# Side-chain replacements in a minibinder against L-ectoine synthase

The target was L-ectoine synthase.

Target sequence: MYCCYDRKKTIAVPEPFKRYITPIFMKDNGEIQDSGFSIHLTEWEPGCKVDYHSHDGGLEAMYCLSGRGIAAVDGKIHEFRPDTVIIAAEHEKHQIINTGEEMLRVLCISMPPVTGKDLGKRAIEAINGQDIL

Starting minibinder sequence: SKEAEKRVLEFVRSVLIAYLDQKDEITEEEIKEFKKAIEYVDELFEGKRKLSEEEIEFIEKAVRKMLKIAGINFDPEKLDKIFEFIREHFAVR

Predicted starting complex, target first:
């Protein structure tokens, strides 16, 4: 199976969490069953701050592809730059901030896998709790 | 404001694309409908033209249908206000 980033599939999550979420290899891919993981890309605009925590009891790996920022993990501050990775374990809270002047691009791997449907639902429900007007 | 216009268009576009890959739950006719709605939204993003009431209604019906297919309980009053905003800012007279 071949997968790639496709901007046409990108879901925008507006301020204060201005970021973009793009599915790449999801649980409901239609070819590979029981992969054990899913892959999506997230992109944060400069200055974006995101609090991560897992409600689903899973792991998420966040590999920095480009850009730069900082990550608060268990109260410790780490540089988040290309080729660094953050592992978000169950019940851990993380905060990532894009401190650069360019888009922070992060490859995310979820275990267990999420569906493209669930990923989209999470993004749209986050918007529902905001005043976009 | 230009910021609010961008947020609204990004929201509408995001709803329309979020489930295009859910081929098991969406008919080929529905896929064409959603893609057409996305084309209308992209024309607004690009500033190419304003849309007729029929074109805006097409987008609104597509958005509401996609939310229903996805099982998303989006606040109906907020959705109404979003499309009122679109008509106010992007409709031809």
């Amino acid at each position: 199976m071949y997968c790639c980033y496709d901007r046409k599939k990108t879901i925008a999550v507006p301020e204060p969490f201005k970021r973009y979420i793009t599915p790449i290899f999801m649980k409901d891919n239609g070819e590979i069953q029981d992969s054990g993981f899913s892959i999506h890309l997230t992109e944060w605009e400069p200055g974006c701050k995101v609090d991560y925590h897992s409600h689903d009891g899973g792991l998420e790996a966040m590999y920095c592809l480009s850009g730069r920022g900082i990550a608060a993990v268990d109260g410790k501050i780490h540089e988040f730059r290309p080729d660094t990775v953050i592992i978000a374990a169950e019940h851990e809270k993380h905060q990532i901030i894009n401190t650069g002047e360019e888009m922070l691009r992060v490859l995310c791997i979820s275990m267990p896998p999420v569906t493209g449907k669930d990923l989209g639902k999470r993004a749209i429900e986050a918007i529902n709790g905001q005043d976009i007007l | 404001s230009k910021e609010a216009e961008k947020r609204v268009l990004e929201f509408v576009r995001s709803v329309l694309i979020a489930y295009l890959d859910q081929k098991d739950e969406i008919t080929e006719e529905e896929i064409k409908e959603f893609k057409k709605a996305i084309e209308y939204v992209d024309e607004l993003f690009e500033g190419k033209r304003k849309l007729s009431e029929e074109e805006i209604e097409f987008i609104e019906k597509a958005v509401r249908k996609m939310l229903k297919i996805a099982g998303i309980n989006f606040d109906p009053e907020k959705l109404d206000k979003i499309f009122e905003f679109i008509r106010e800012h992007f409709a031809v007279r």

All structures and binding effects described here were computed rather than measured, and may be mistaken.

## 1. Q22F

The first design replaced Q22, in the binder's first helix, with phenylalanine. The starting sequence had no reliable modelled pose, so the glutamine's contacts were unknown. Predicted affinity after Q22F stood far above that of the starting sequence.

F22 lay against target K117. An aromatic ring can cover the hydrocarbon stem of a lysine, which may have helped to seat the binder. This design became the parent sequence.

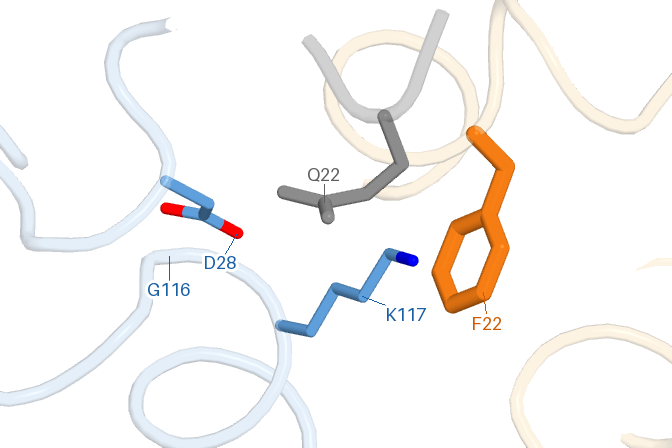
Q22F near target D28, G116 and K117, with the old side chain in gray, the new one in orange and target residues in blue. Each close-up shows one of several predicted models, with close polar atoms joined by dashes; the description keeps to bonds found in a majority of the models.

## 2. K6Y

Binder K6, a first-helix residue close to the like-charged target K18, was replaced with tyrosine. The binder bearing K6Y was predicted to hold the target far less well than the parent sequence.

It could no longer be placed reliably, and the replacement was dropped. Relieving a charge repulsion would ordinarily help, so the contacts did not explain this result.

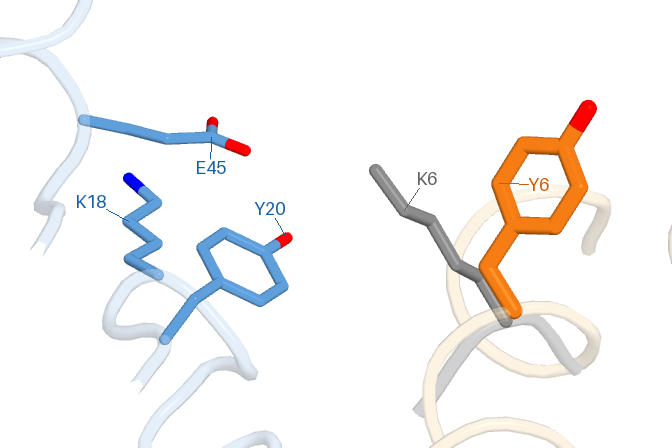
K6Y beside target K18, Y20 and E45.

## 3. D21L

Leucine replaced binder D21, which rested on target G116 and K117 from the first helix and lay near the similarly acidic target D28. In the prediction, D21L was highly detrimental to binding relative to the parent sequence.

No dependable pose emerged, and the parent sequence was kept. Possibly a negative charge in this stretch of helix suited the nearby target lysines more than it troubled D28.

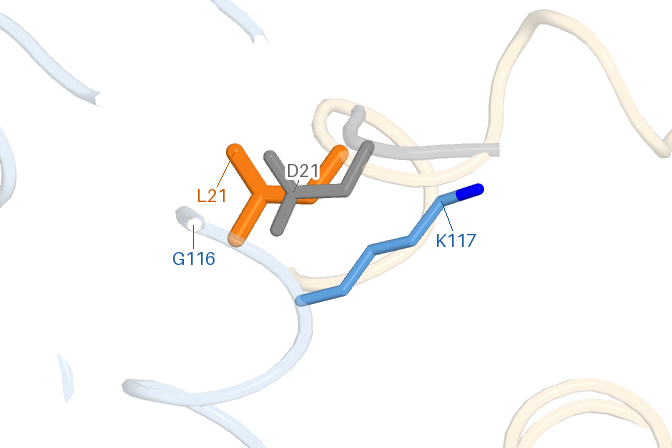
D21L laid onto the earlier design's pose, with target G116 and K117.

## 4. R7Y

Tyrosine replaced R7 in the binder's first helix. The arginine had touched target P14 and I132, formed a salt bridge with E15 and hydrogen-bonded to the I132 backbone. Carrying R7Y, the binder formed a weaker predicted interaction than the parent sequence.

Y7 met only target F17, and binder A4 lost contact with target L133. The aromatic contact apparently did not repay the loss of arginine's charge pairing and hydrogen bond. R7 was retained.

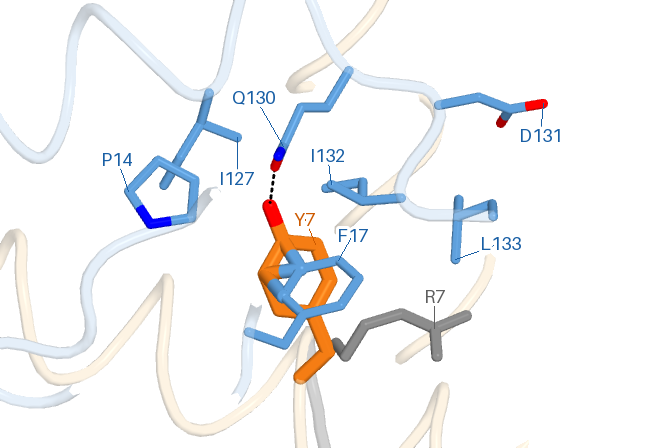
R7Y among target residues including P14, F17, I132 and L133.

## 5. A18L, L20D and D21L

This design combined A18L, L20D and D21L in the first helix. Binder A18 had no persistent partner, L20 touched target K9, and D21 lay on target G116 and K117, near D28. With these replacements, the binder was expected to bind far more readily than the parent sequence.

L18 reached target G120 and I124, D20 added a salt bridge to the contact with target K9, and L21 settled on target P23 and G116. Binder D24 gained a salt bridge with target K117. In exchange, binder A4 left target L133, and binder G71 and N73 lost backbone hydrogen bonds to target K121 and E125.

The leucines plausibly covered a nonpolar patch together, while D20 restored the negative charge removed at position 21. No single replacement could be credited, but D21L, damaging alone, was evidently acceptable in this company. The design became the parent sequence.

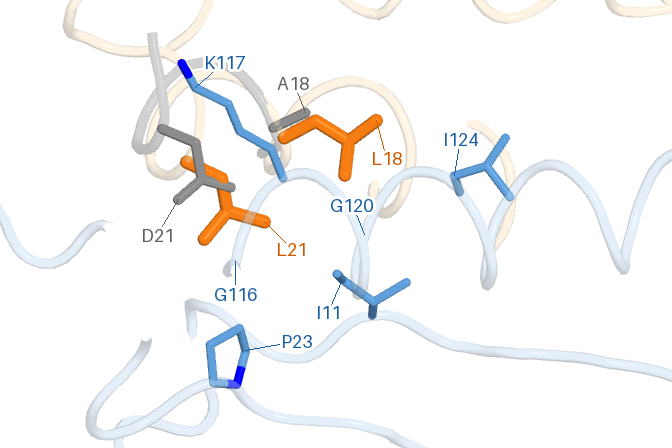
D21L and A18L with target residues including P23, G116, G120 and I124.

## 6. E10Q

Glutamine replaced first-helix E10, which lay against target A12 and Y20, hydrogen-bonded to Y20 and paired with the charge of K18. Computed affinity after E10Q stood about level with that of the parent sequence.

Q10 kept only the contact with target A12, suggesting that the lost polar interactions contributed little on balance, as is common where water competes for them. The replacement was not adopted.

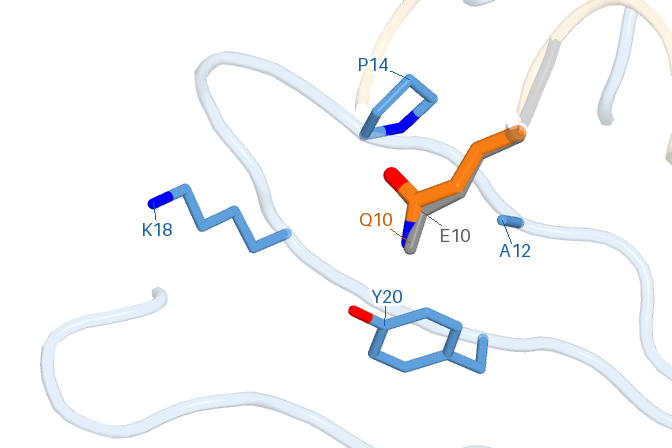
E10Q with target A12, P14, K18 and Y20.

## 7. K81R

Binder K81, which grazed target L133 from the fourth helix, became arginine. The binder bearing K81R was predicted to hold the target about as well as the parent sequence.

R81 rested more fully on L133, but the extra contact seemed to be worth little. The parent sequence was unchanged.

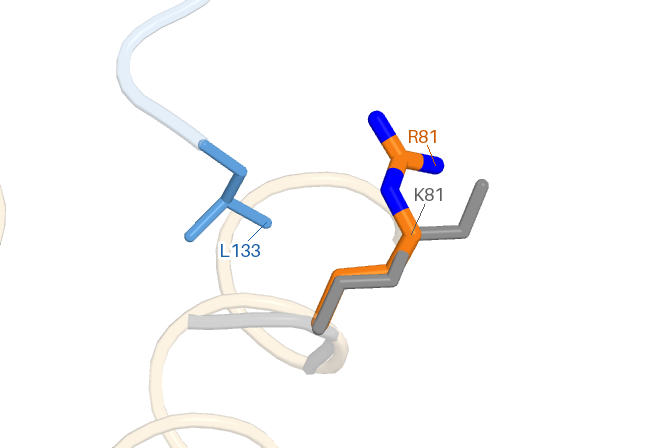
K81R beside target L133.

## 8. E10Q, E60D and K81R

Here E10Q and K81R were joined by E60D in the third helix. Binder E10 had engaged target A12, K18 and Y20, K81 had brushed target L133, and E60 had no regular contact. Together, the replacements were computed to be roughly neutral for binding.

Q10 touched target A12 and this time kept the hydrogen bond to Y20. R81 only skimmed target L133, and D60 found no partner. The result agreed with designs 6 and 7, and nothing was carried forward.

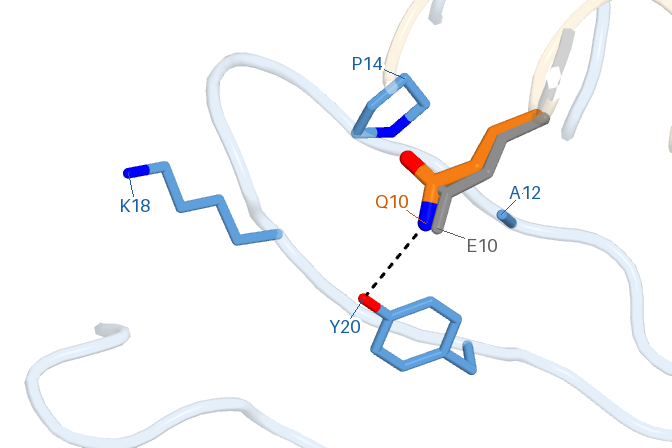
E10Q in the combined design, with target A12, P14, K18 and Y20.

## 9. L21W, F22Y and F85L

L21W and F22Y enlarged two first-helix side chains, while F85L shortened one in the fourth helix. L21 had covered target P23 and G116, F22 target K117, and F85 target L133. Carrying all three, the binder formed a modelled interaction that roughly matched that of the parent sequence.

W21 extended leucine's contacts to target M26 and D28, Y22 stayed on K117, and L85 hardly reached L133. Binder G71 regained its backbone hydrogen bond to target K121, and binder K81 closed on target L133. However, binder L18 and D20 no longer lay against target I124 and K9, and binder D24 lost its salt bridge. Gains and losses may have cancelled; the parent sequence remained.

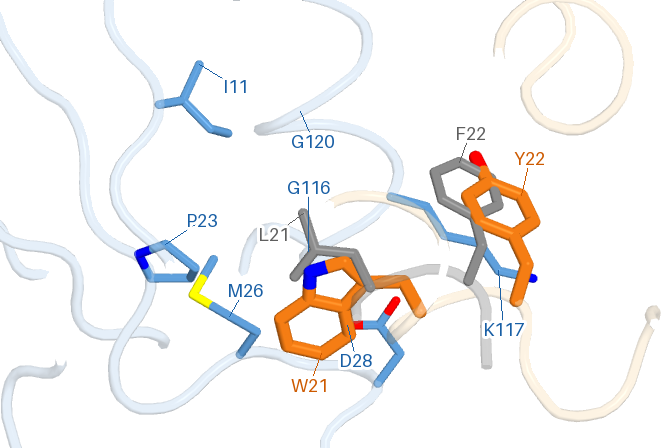
L21W and F22Y with target residues including P23, M26, D28 and K117.

## 10. I17V, E57D and E60D

I17V trimmed a first-helix residue that leaned on target K9, while E57D and E60D shortened third-helix residues with no lasting target contact. So altered, the binder was expected to bind much as before.

V17 made only glancing contact with target K8 through I11, and binder F74 came away from target I127. Some loosening at these sites thus appeared tolerable. None of the replacements was kept.

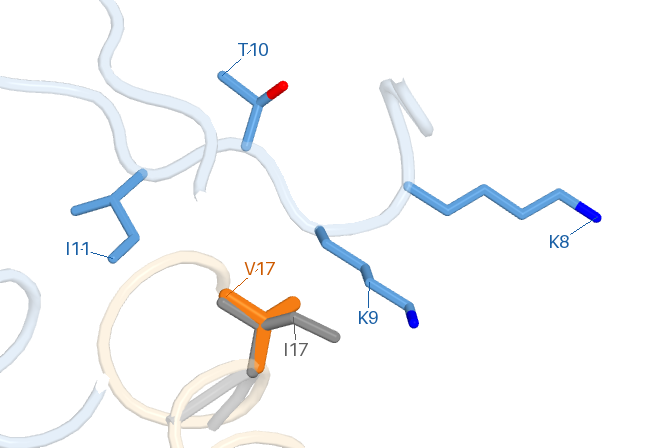
I17V alongside target K8, K9, T10 and I11.

## 11. F22V, I72V and K81E

This design introduced F22V, I72V and K81E. Binder F22 had covered target K117, loop residue I72 had nestled among target K121, I124 and E125, and K81 had grazed target L133. Predicted affinity after these replacements stood far below that of the parent sequence, which was retained.

Each new residue kept the same partners, and binder N73 regained its backbone hydrogen bond to target E125. Yet binder L18 lost target I124, and binder D24 its salt bridge with K117. The smaller valines may have buried too little surface, although this design could not separate the three effects.

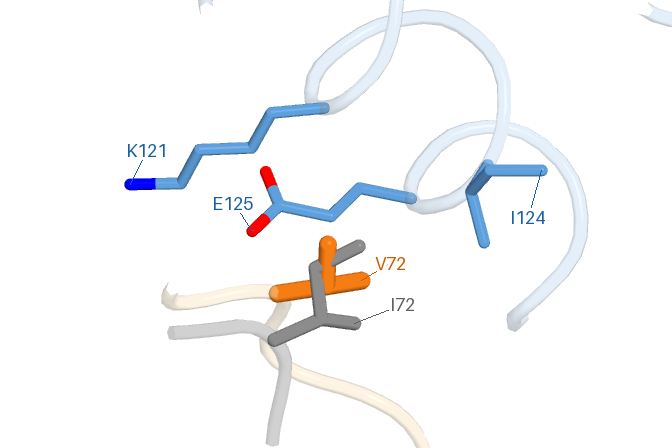
I72V with target K121, I124 and E125.

## 12. V15I, K78Y and F85R

V15I in the first helix accompanied K78Y and F85R in the fourth. V15 had touched target I124, K78 had hydrogen-bonded to the backbone of target N128 and Q130, and F85 had rested on target L133. The binder bearing these replacements was predicted to hold the target less well than the parent sequence.

I15 and R85 kept their predecessors' partners. Y78 hydrogen-bonded to target D131 and the backbone of Q130, I132 and L133, and lay against the latter two. Meanwhile, binder R7 and F74 stopped resting on target I132 and I127, and binder D75 lost its backbone hydrogen bond to target N128. The new contacts may have displaced more useful ones, and the design was set aside.

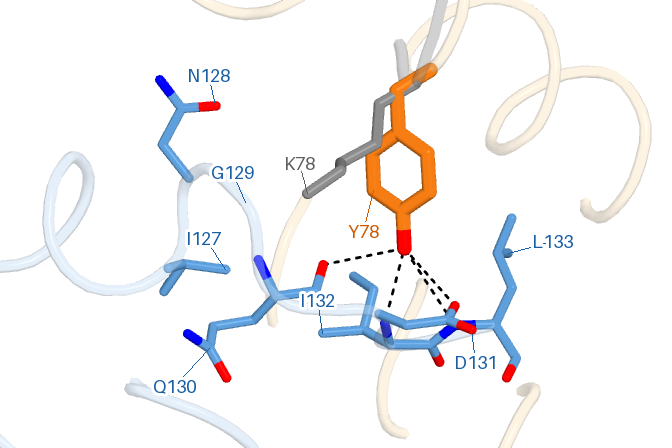
K78Y beside the target segment from I127 to L133.

## 13. L18K, L21E and F22Q

L18K, L21E and F22Q made three first-helix positions polar. L18 had covered target G120 and I124, L21 target P23 and G116, and F22 target K117. Relative to the parent sequence, the combination was computed to be severely detrimental to binding.

No reliable complex was found, and the design was discarded. This face of the helix probably depended on nonpolar contact, since burying charges means stripping away their water, though the loss of F22 alone might have accounted for much of the decline.

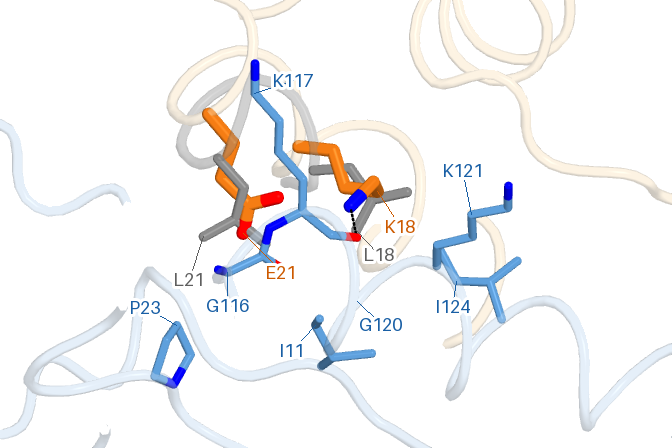
L21E and L18K with target residues including P23, G116, G120 and I124.

## 14. F22L, L67H and K78E

The replacements were F22L, L67H and K78E. F22 had lain on target K117, third-helix L67 had just reached target I124, and K78 had bonded to the backbone of target N128 and Q130. Carrying these changes, the binder formed a far weaker predicted interaction than the parent sequence.

Its position became uncertain, and it was not taken further. A charged glutamate cannot donate hydrogen bonds to backbone carbonyls as lysine does, but the missing ring at position 22 or the more polar histidine could also have been responsible.

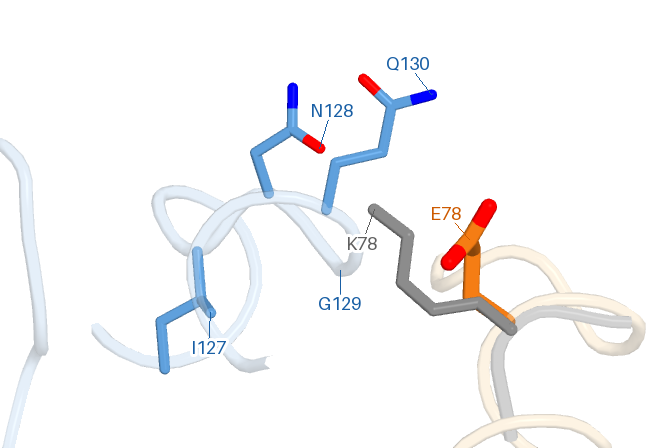
K78E with target I127, N128, G129 and Q130.

## 15. R7Y, F11W and I72H

R7Y was combined with F11W and I72H. R7 had engaged target E15 and I132, first-helix F11 had lain on target I127 and I132, and I72 had met target K121, I124 and E125. With these replacements, the binder was expected to bind far less readily than the parent sequence.

No trustworthy pose remained. R7Y had been unfavorable in an earlier background, and a bulkier ring at position 11 or a polar one at 72 may have compounded the harm. All three were dropped.

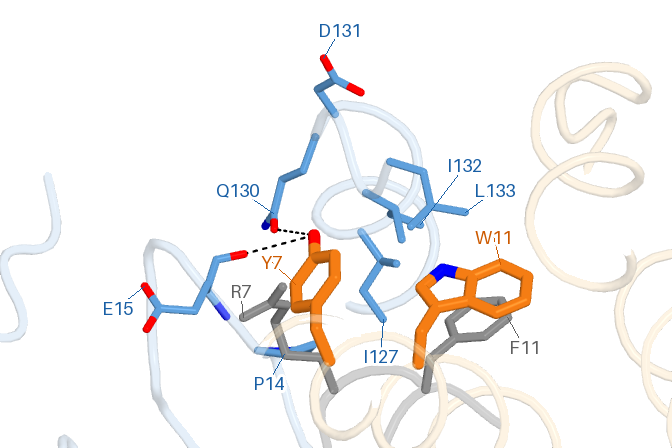
R7Y and F11W with target residues including E15, I127 and I132.

## 16. D75S

Serine replaced binder D75, a loop residue whose backbone hydrogen-bonded to target N128. Modelled affinity after D75S stood about level with that of the parent sequence, which was kept.

S75 made the same bond, presumably because a main-chain interaction asked little of the side chain.

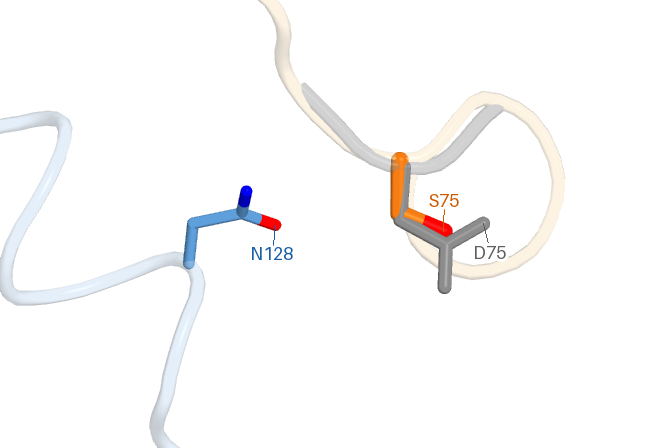
D75S beside target N128.

## 17. F22Q

F22Q returned the binder residue covering target K117 to its original glutamine. The binder bearing this replacement was predicted to hold the target far less well than the parent sequence.

Q22 still touched K117, but binder D24 lost its salt bridge to that lysine. The ring probably offered a broader nonpolar surface and may have held the lysine in place for charge pairing. As in design 1, position 22 alone made a large difference, and F22 stayed.

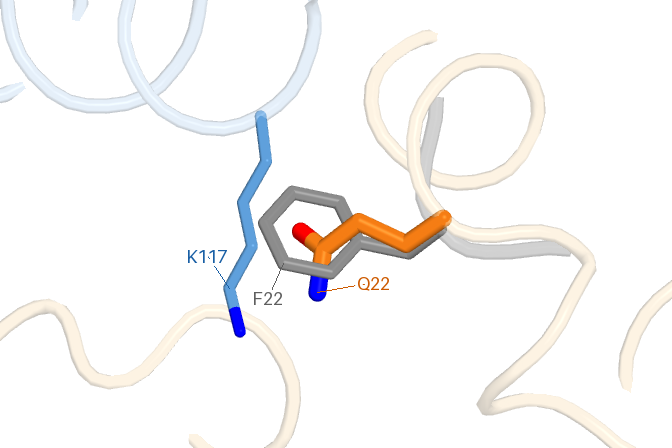
F22Q beside target K117.

## 18. E53K

E53K reversed the charge of a third-helix residue that had no consistent contact with the target. The replacement was predicted to be essentially neutral for binding relative to the parent sequence.

K53 likewise found no partner, probably lying too far from the interface to matter. It was not adopted.

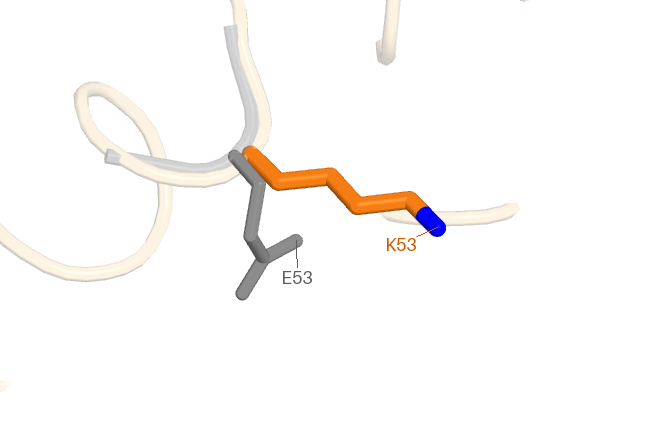
E53K, with no target residue near enough to be drawn.

## 19. K81E

Glutamate replaced binder K81, which lightly touched target L133 from the fourth helix. Carrying K81E, the binder formed a computed interaction comparable to that of the parent sequence, which remained in place.

E81 made the same marginal contact. This suggested that the decline in design 11 arose mainly from F22V, I72V or both.

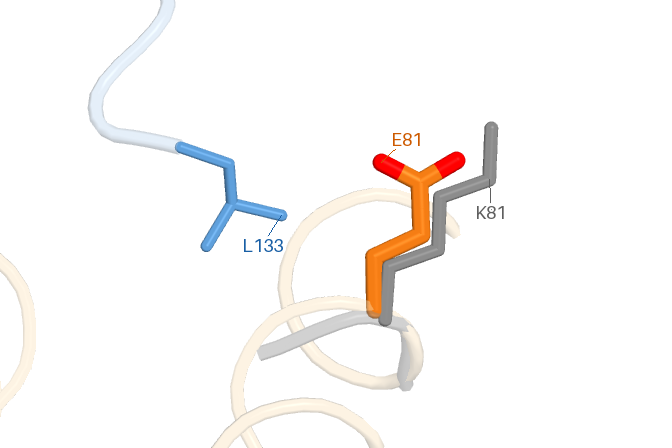
K81E beside target L133.

## What the predictions favored

The best design overall was design 5, which differed from the start by A18L, L20D, D21L and Q22F. It had a confidently modelled interface and far stronger predicted binding than the starting sequence.

Final sequence: SKEAEKRVLEFVRSVLILYDLFKDEITEEEIKEFKKAIEYVDELFEGKRKLSEEEIEFIEKAVRKMLKIAGINFDPEKLDKIFEFIREHFAVR

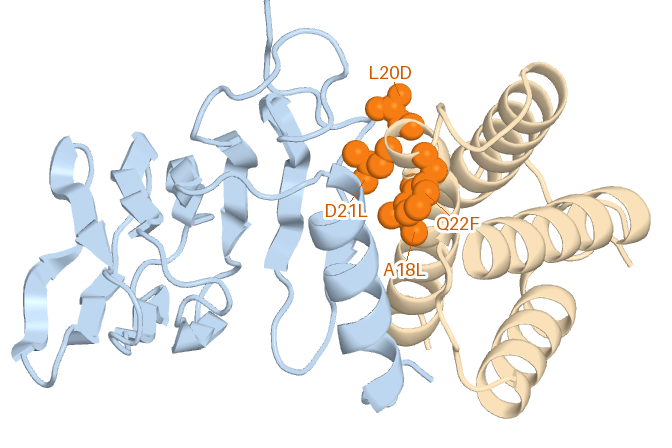
The whole final complex, with the target in pale blue, the binder in pale orange and side chains that differ from the start as orange spheres.

The predictions most clearly favored an aromatic side chain at binder position 22, against target K117. Phenylalanine far outperformed glutamine, and tyrosine was tolerated in one combination. Beside it they favored, as a group, leucines at 18 and 21 over target P23, G116, G120 and I124, with an aspartate at 20 facing target K9. Binder D24 and E25 added salt bridges to target K117.

Elsewhere, arginine was preferred to tyrosine at binder position 7, where it linked target E15 to the I132 backbone. Nonpolar binder residues F11, V15, I72, F74, I82 and F85 covered target I124, I127, I132 and L133, and binder K78 bonded to the target backbone, although none of these was tested alone. The replacements tried at binder positions 10, 17, 53, 57, 60, 75 and 81 appeared to matter little.

The predictions argued against making the patch at binder positions 18, 21 and 22 polar, shrinking 22 and 72 together, placing tyrosine at 6 or 7, or introducing D21L by itself. Neither adding contacts nor removing an apparent repulsion was enough to ensure better predicted binding.